Substitutions in a minibinder against a carboxymuconolactone decarboxylase-like protein

The target is a carboxymuconolactone decarboxylase-like domain-containing protein from Bacillaceae.

Target sequence: MKEAKDQGWALVAKLMKEEENLAVESGENGYTGLNGKFLTLLSIAVFVTNGDERALRQQFEAALLSGISVQEMMEAIQHCALLNGFPPSLKAMSLLKEVVDDQ

Starting binder sequence: MKLEEIVKKEIRKNVKNPRFKRMALKMLSVLKENVEKSDLSEEEKEILFEEGVKMLKEFVKIYQEIEELIQ

Every structure and change in binding described here is predicted, not measured.

Seemingly, the G52A+L56I variant has lower predicted affinity than the starting design. On the binder's third helix, Leu56 originally rests against target Phe86, which Gly52 just grazes. An added methyl and a β-branched side chain might crowd that ring, but the variant cannot be placed reliably, so this is conjecture.

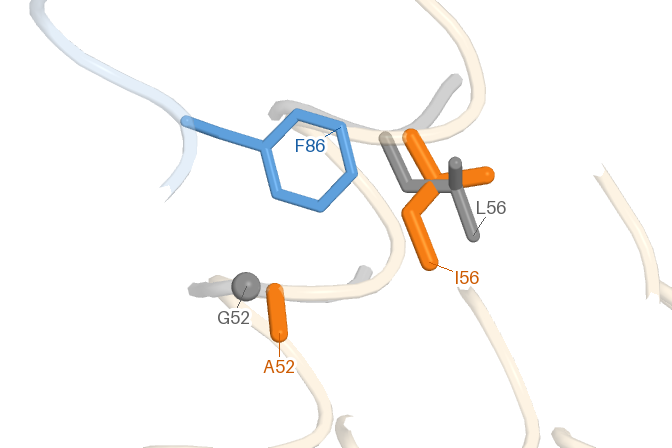
G52A+L56I beside target Phe86, with old side chains in gray, new ones in orange and target residues in blue. Here and below, any dashes link polar atoms that lie close in one sampled model; the discussion ignores those that don't recur across predictions.

Under K26H+I66F, predicted affinity goes down sharply. Beforehand, Lys26 on the binder's second helix skims target Leu82, while Ile66 on the third nestles among target Met74, Leu96 and Lys97. A phenyl ring may be too bulky there, though no dependable complex emerges and either substitution could be responsible.

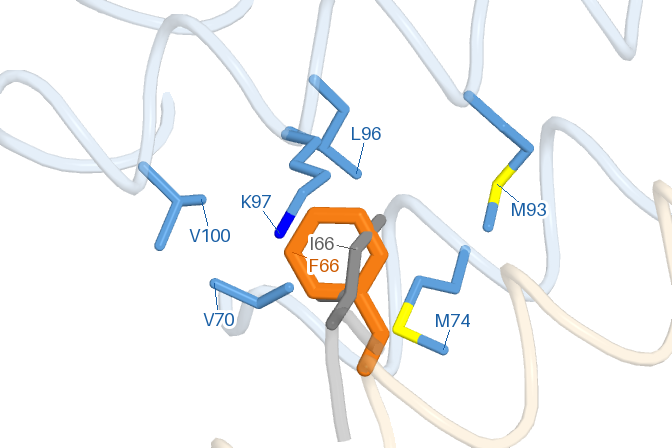
I66F among target Met74, Leu96, Lys97 and their neighbors.

For M27V+M55L, we'd expect binding to be much weaker than the running best's. Binder Met27 lies against target Leu82 and Phe86, and binder Met55 against Phe86, Pro87 and Leu90. Shorter, branched replacements may not follow this surface as flexible methionines can, but the variant's binding mode is uncertain.

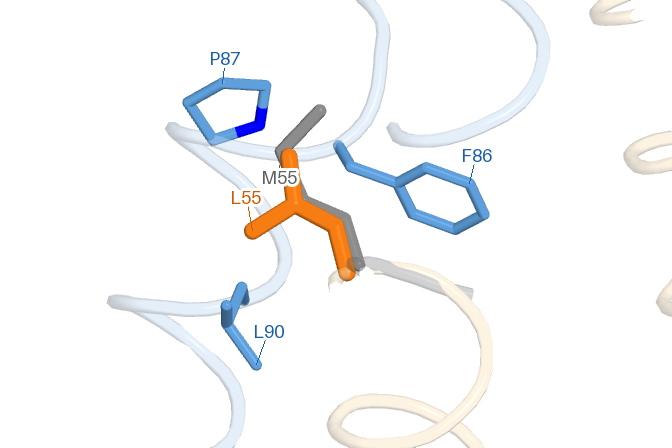
M55L with target Phe86, Pro87 and Leu90.

The Y63K mutant shows diminished binding in the prediction. Tyr63, on the binder's third helix, hydrogen-bonds to target Gln71 and leans on Met74 and Met93. Lysine keeps the methionine contacts and reaches target Gln78, but the hydrogen bond goes, as does binder Leu23's precursor Met23 from its contact with Gln78. A polar ring may suit this site better than a flexible cation.

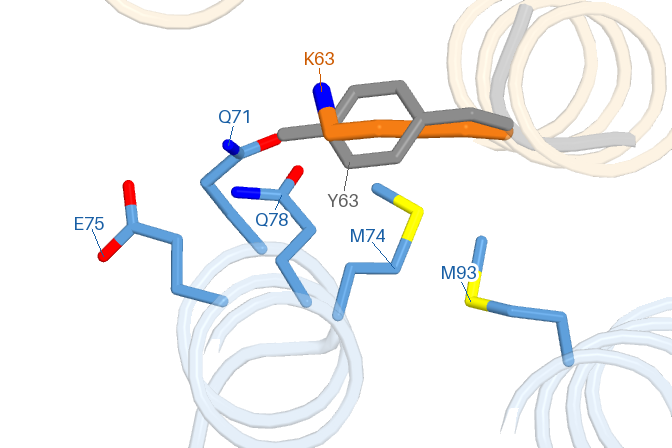
Y63K with target Gln71, Met74, Gln78 and Met93.

Computed affinity appears lower for M23L than for the running best, still the starting design. On the binder's second helix, both side chains meet target Gln78, so the contacts do not explain the drop.

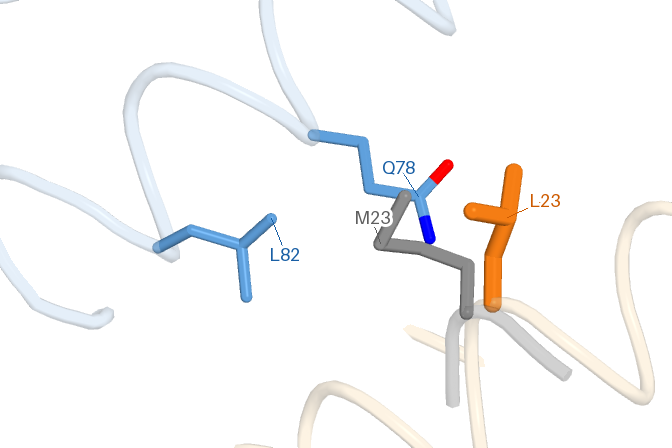
M23L beside target Gln78 and Leu82.

Under M23L+F59I, predicted affinity goes up, and this variant becomes the running best. Phe59, midway along the binder's third helix, spreads over target Ile77, Gln78, Phe86, Ser89, Leu90 and Met93; isoleucine retains only Phe86, Ser89 and Leu90. Binder Tyr63 also leaves target Met93, but binder Lys26, Met27 and Leu31 pick up target Leu82, Ala81 and Phe86, respectively. Since M23L alone is unfavorable, the gain points to F59I, at least alongside Leu23. Perhaps the smaller side chain lets the second helix settle closer.

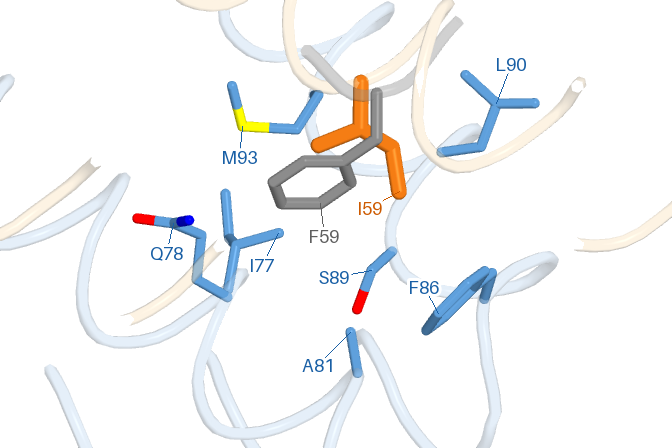
F59I with target Ile77, Gln78, Phe86, Ser89, Leu90 and Met93.

For N17H+I70L, we'd expect weaker binding than the running best's. Histidine in the binder's loop engages target Gln71, which Asn17 only brushes, and binder Arg19 gains contact with target Glu75. Near the binder's C-terminus, Leu70 meets target Val70 as isoleucine does. These contacts leave the loss unexplained.

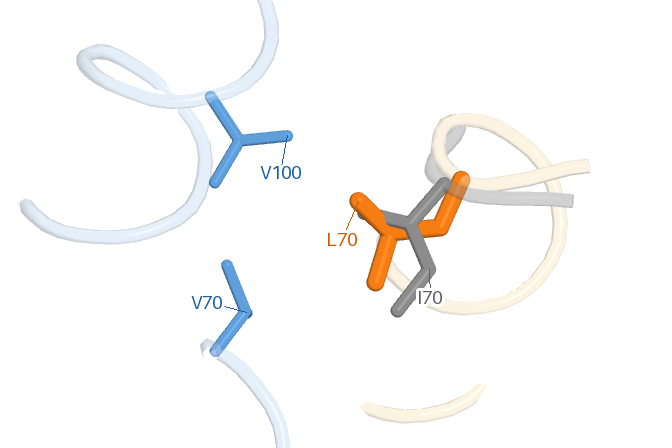
Binder I70L near target Val70 and Val100.

In the I66L+I70F mutant, modelled binding is greatly diminished. The binder's original isoleucines cover target Met74, Leu96 and Lys97 from position 66 and target Val70 from position 70. Both replacements are hydrophobic, suggesting that shape matters here, although there is no trustworthy arrangement to inspect.

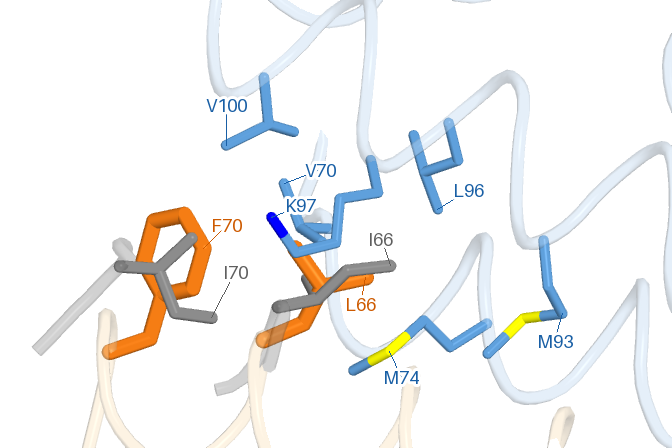
I66L+I70F with target Val70, Met74, Leu96 and Lys97.

Seemingly, the Y63H variant's predicted affinity is far higher than the running best's, and the substitution is carried forward. Binder Tyr63 at this stage touches only target Met74. Histidine keeps that contact, recovers Met93 and hydrogen-bonds to target Gln78. Binder Glu67 now hydrogen-bonds to target Gln71, and binder Leu23 and Ile59 reach target Leu82 and Gln78, respectively, while contacts with target Ala81 and Ser89 lapse. The compact imidazole plausibly fits against the methionines while offering a nitrogen to the glutamine.

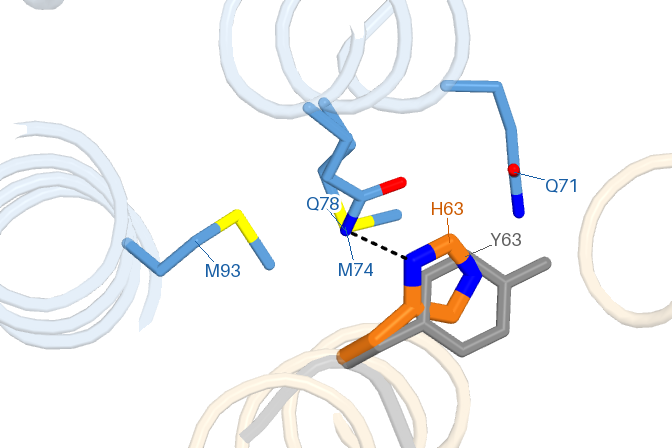
Y63H with target Gln71, Met74, Gln78 and Met93.

Under F49M, computed affinity holds steady. Neither side chain, early in the binder's third helix, makes lasting contact with the target, which probably explains the indifference. Phe49 stays.

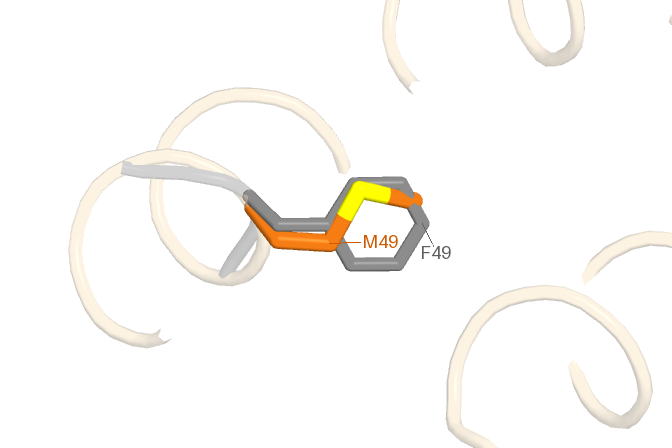
F49M, with the old binder laid onto the new pose and no target residue close enough to draw.

For I70V, we'd expect binding on par with the running best's. The binder's new valine still meets target Val70, so isoleucine's extra carbon looks dispensable. The running best keeps Ile70.

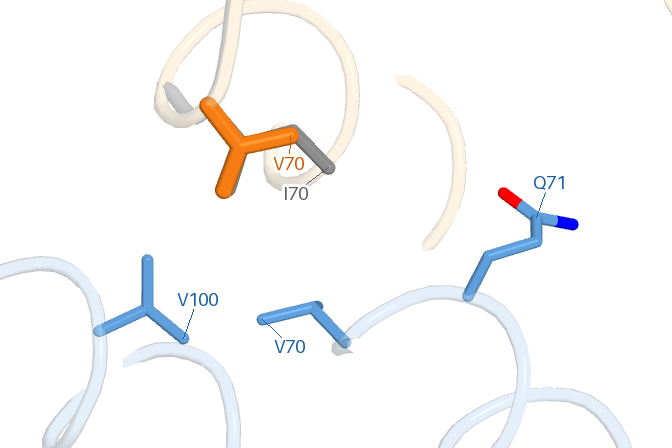
Binder I70V near target Val70, Gln71 and Val100.

The K26I+I59N mutant has severely diminished predicted binding. Binder Ile26 hardly reaches target Leu82, where lysine lies snugly. Binder Asn59 keeps target Phe86 and Leu90 and hydrogen-bonds to Gln78, but binder Leu31 leaves Phe86 and binder Glu67 loses its bond to target Gln71. Burying an amide among hydrophobic residues may cost more than its hydrogen bond repays, though K26I could share the blame.

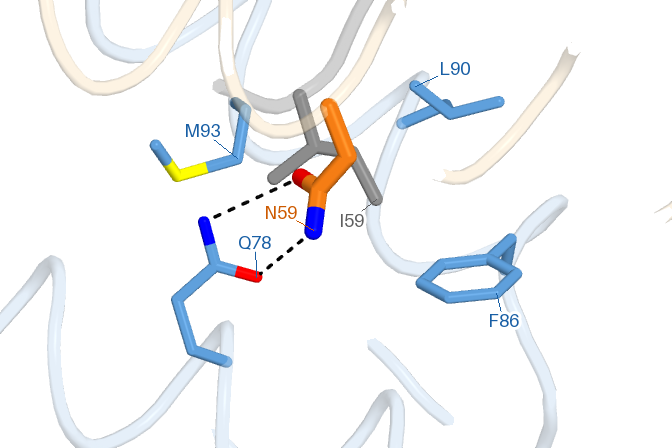
I59N with target Gln78, Phe86, Leu90 and Met93.

Modelled affinity appears lower for I66L than for the running best. Leucine retains target Met74, Leu96 and Lys97 and adds Val100. However, binder His63, Glu67 and Leu69 lose their respective contacts with target Met93, Gln71 and Asp101. Moving the side chain's branch point may nudge this whole stretch of helix.

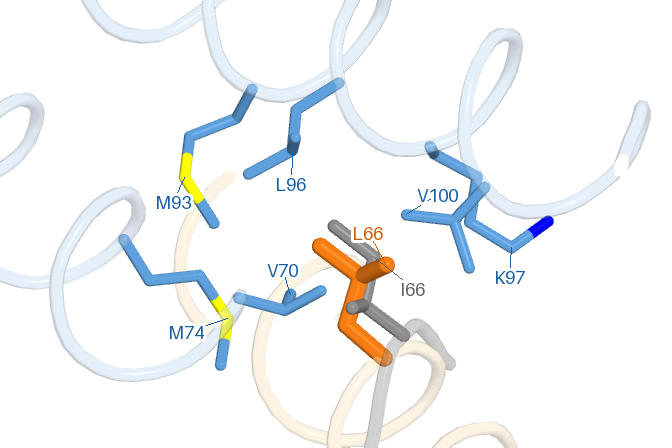
I66L with target Met74, Met93, Leu96, Lys97 and Val100.

Under M27L+I62V, predicted affinity goes down steeply. Binder position 27 trades target Gln78 for Ala81 while keeping Leu82 and Phe86. On the third helix, binder Val62 holds target Met93 and Lys97 but gives up Ser94. Binder Met55 also leaves target Leu90, and binder Ile59 leaves Gln78. Shortening side chains on both helices may loosen the center of the interface.

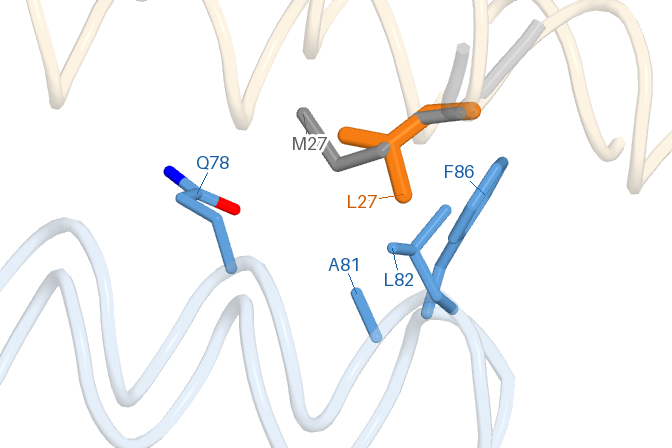
M27L with target Gln78, Ala81, Leu82 and Phe86.

For R19Y, we'd expect binding to be weaker than the running best's. At the start of the binder's second helix, either residue only grazes target Glu75. The contacts offer no explanation, though arginine might provide a longer-range attraction to that carboxylate.

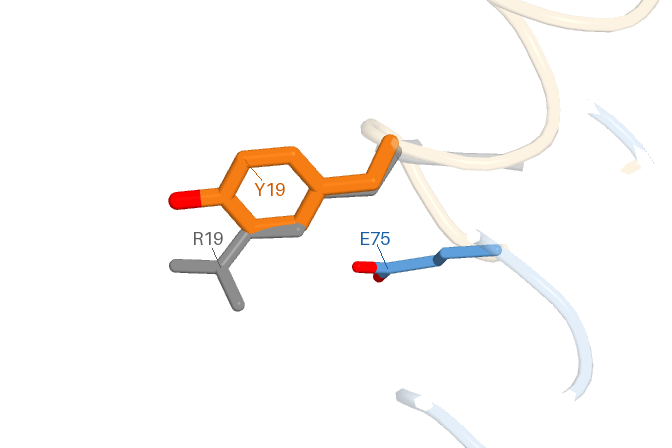
R19Y beside target Glu75.

In the I66Q+E67R mutant, computed binding is greatly diminished, and no reliable complex is found. Glutamine brings a polar group to where binder Ile66 meets target Met74, Leu96 and Lys97, while arginine replaces the carboxylate bonded to target Gln71. Either could be costly.

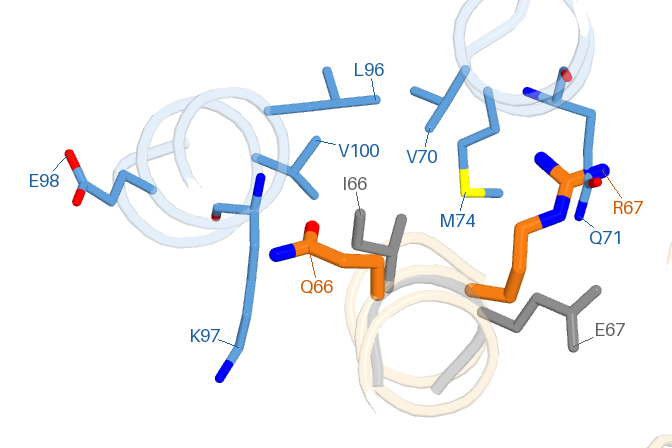
I66Q+E67R laid onto the earlier design's pose, with target Gln71, Met74, Leu96 and Lys97.

Seemingly, K26S+E67K has far lower predicted affinity than the running best. Binder Ser26 scarcely reaches target Leu82, and binder Lys67 lies against target Met74 instead of bonding to Gln71. Binder Met27 shifts from target Gln78 to Ala81, and binder His63 loses target Met93. Both the long aliphatic stem at 26 and the acceptor at 67 may matter, but their effects cannot be separated.

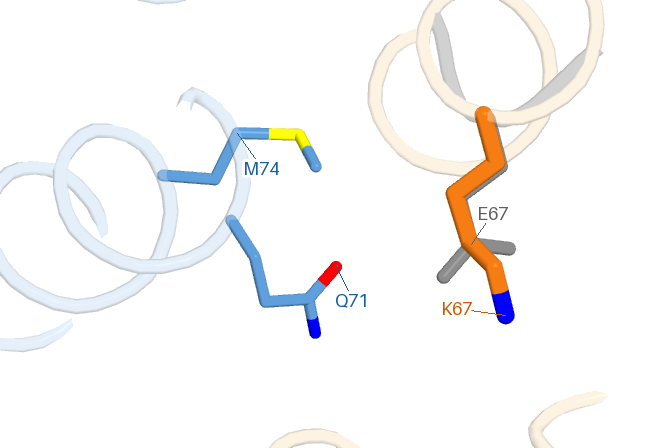
E67K with target Gln71 and Met74.

The best design overall is M23L+F59I+Y63H, with a confidently modelled interface and far stronger predicted binding than the start.

Final binder sequence: MKLEEIVKKEIRKNVKNPRFKRLALKMLSVLKENVEKSDLSEEEKEILFEEGVKMLKEIVKIHQEIEELIQ

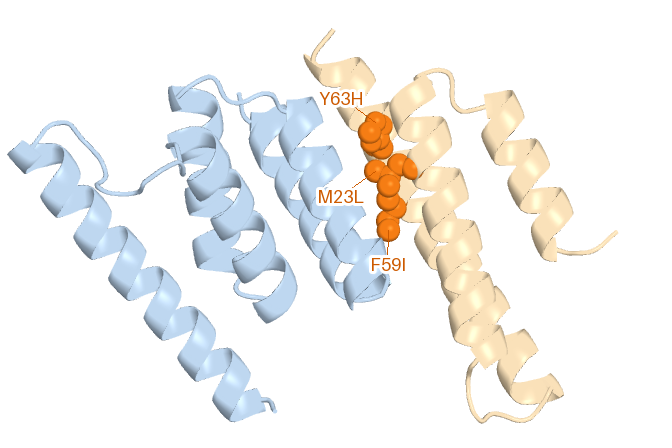
The final complex, with the target pale blue, the binder pale orange and the M23L+F59I+Y63H side chains as orange spheres.

The predictions favor a binder that covers target Leu82, Phe86 and Leu90 with aliphatic side chains from positions 23, 26, 27, 30, 31, 55, 56 and 59. With Leu23 present, binder position 59 does better with isoleucine than phenylalanine. The clearest preference is for a small polar ring at 63, where histidine rests on target Met74 and Met93 and bonds to Gln78. Farther along, binder Ile66 suits target Met74 and Leu96 better than leucine does, binder Glu65 forms a salt bridge with target Lys97, and binder Glu67 bonds to target Gln71. Binder position 70 accepts isoleucine or valine, and 49 tolerates methionine.

On the binder, the predictions discourage lysine at 63 and tyrosine at 19. Paired substitutions argue, less directly, for keeping Lys26, Met27, Met55 and Ile62, and against amides at 59 or 66, a phenyl ring at 66 or 70, and positive charge at 67. Overall, they favor side chains that let their neighbors stay engaged over those that simply touch more of the target.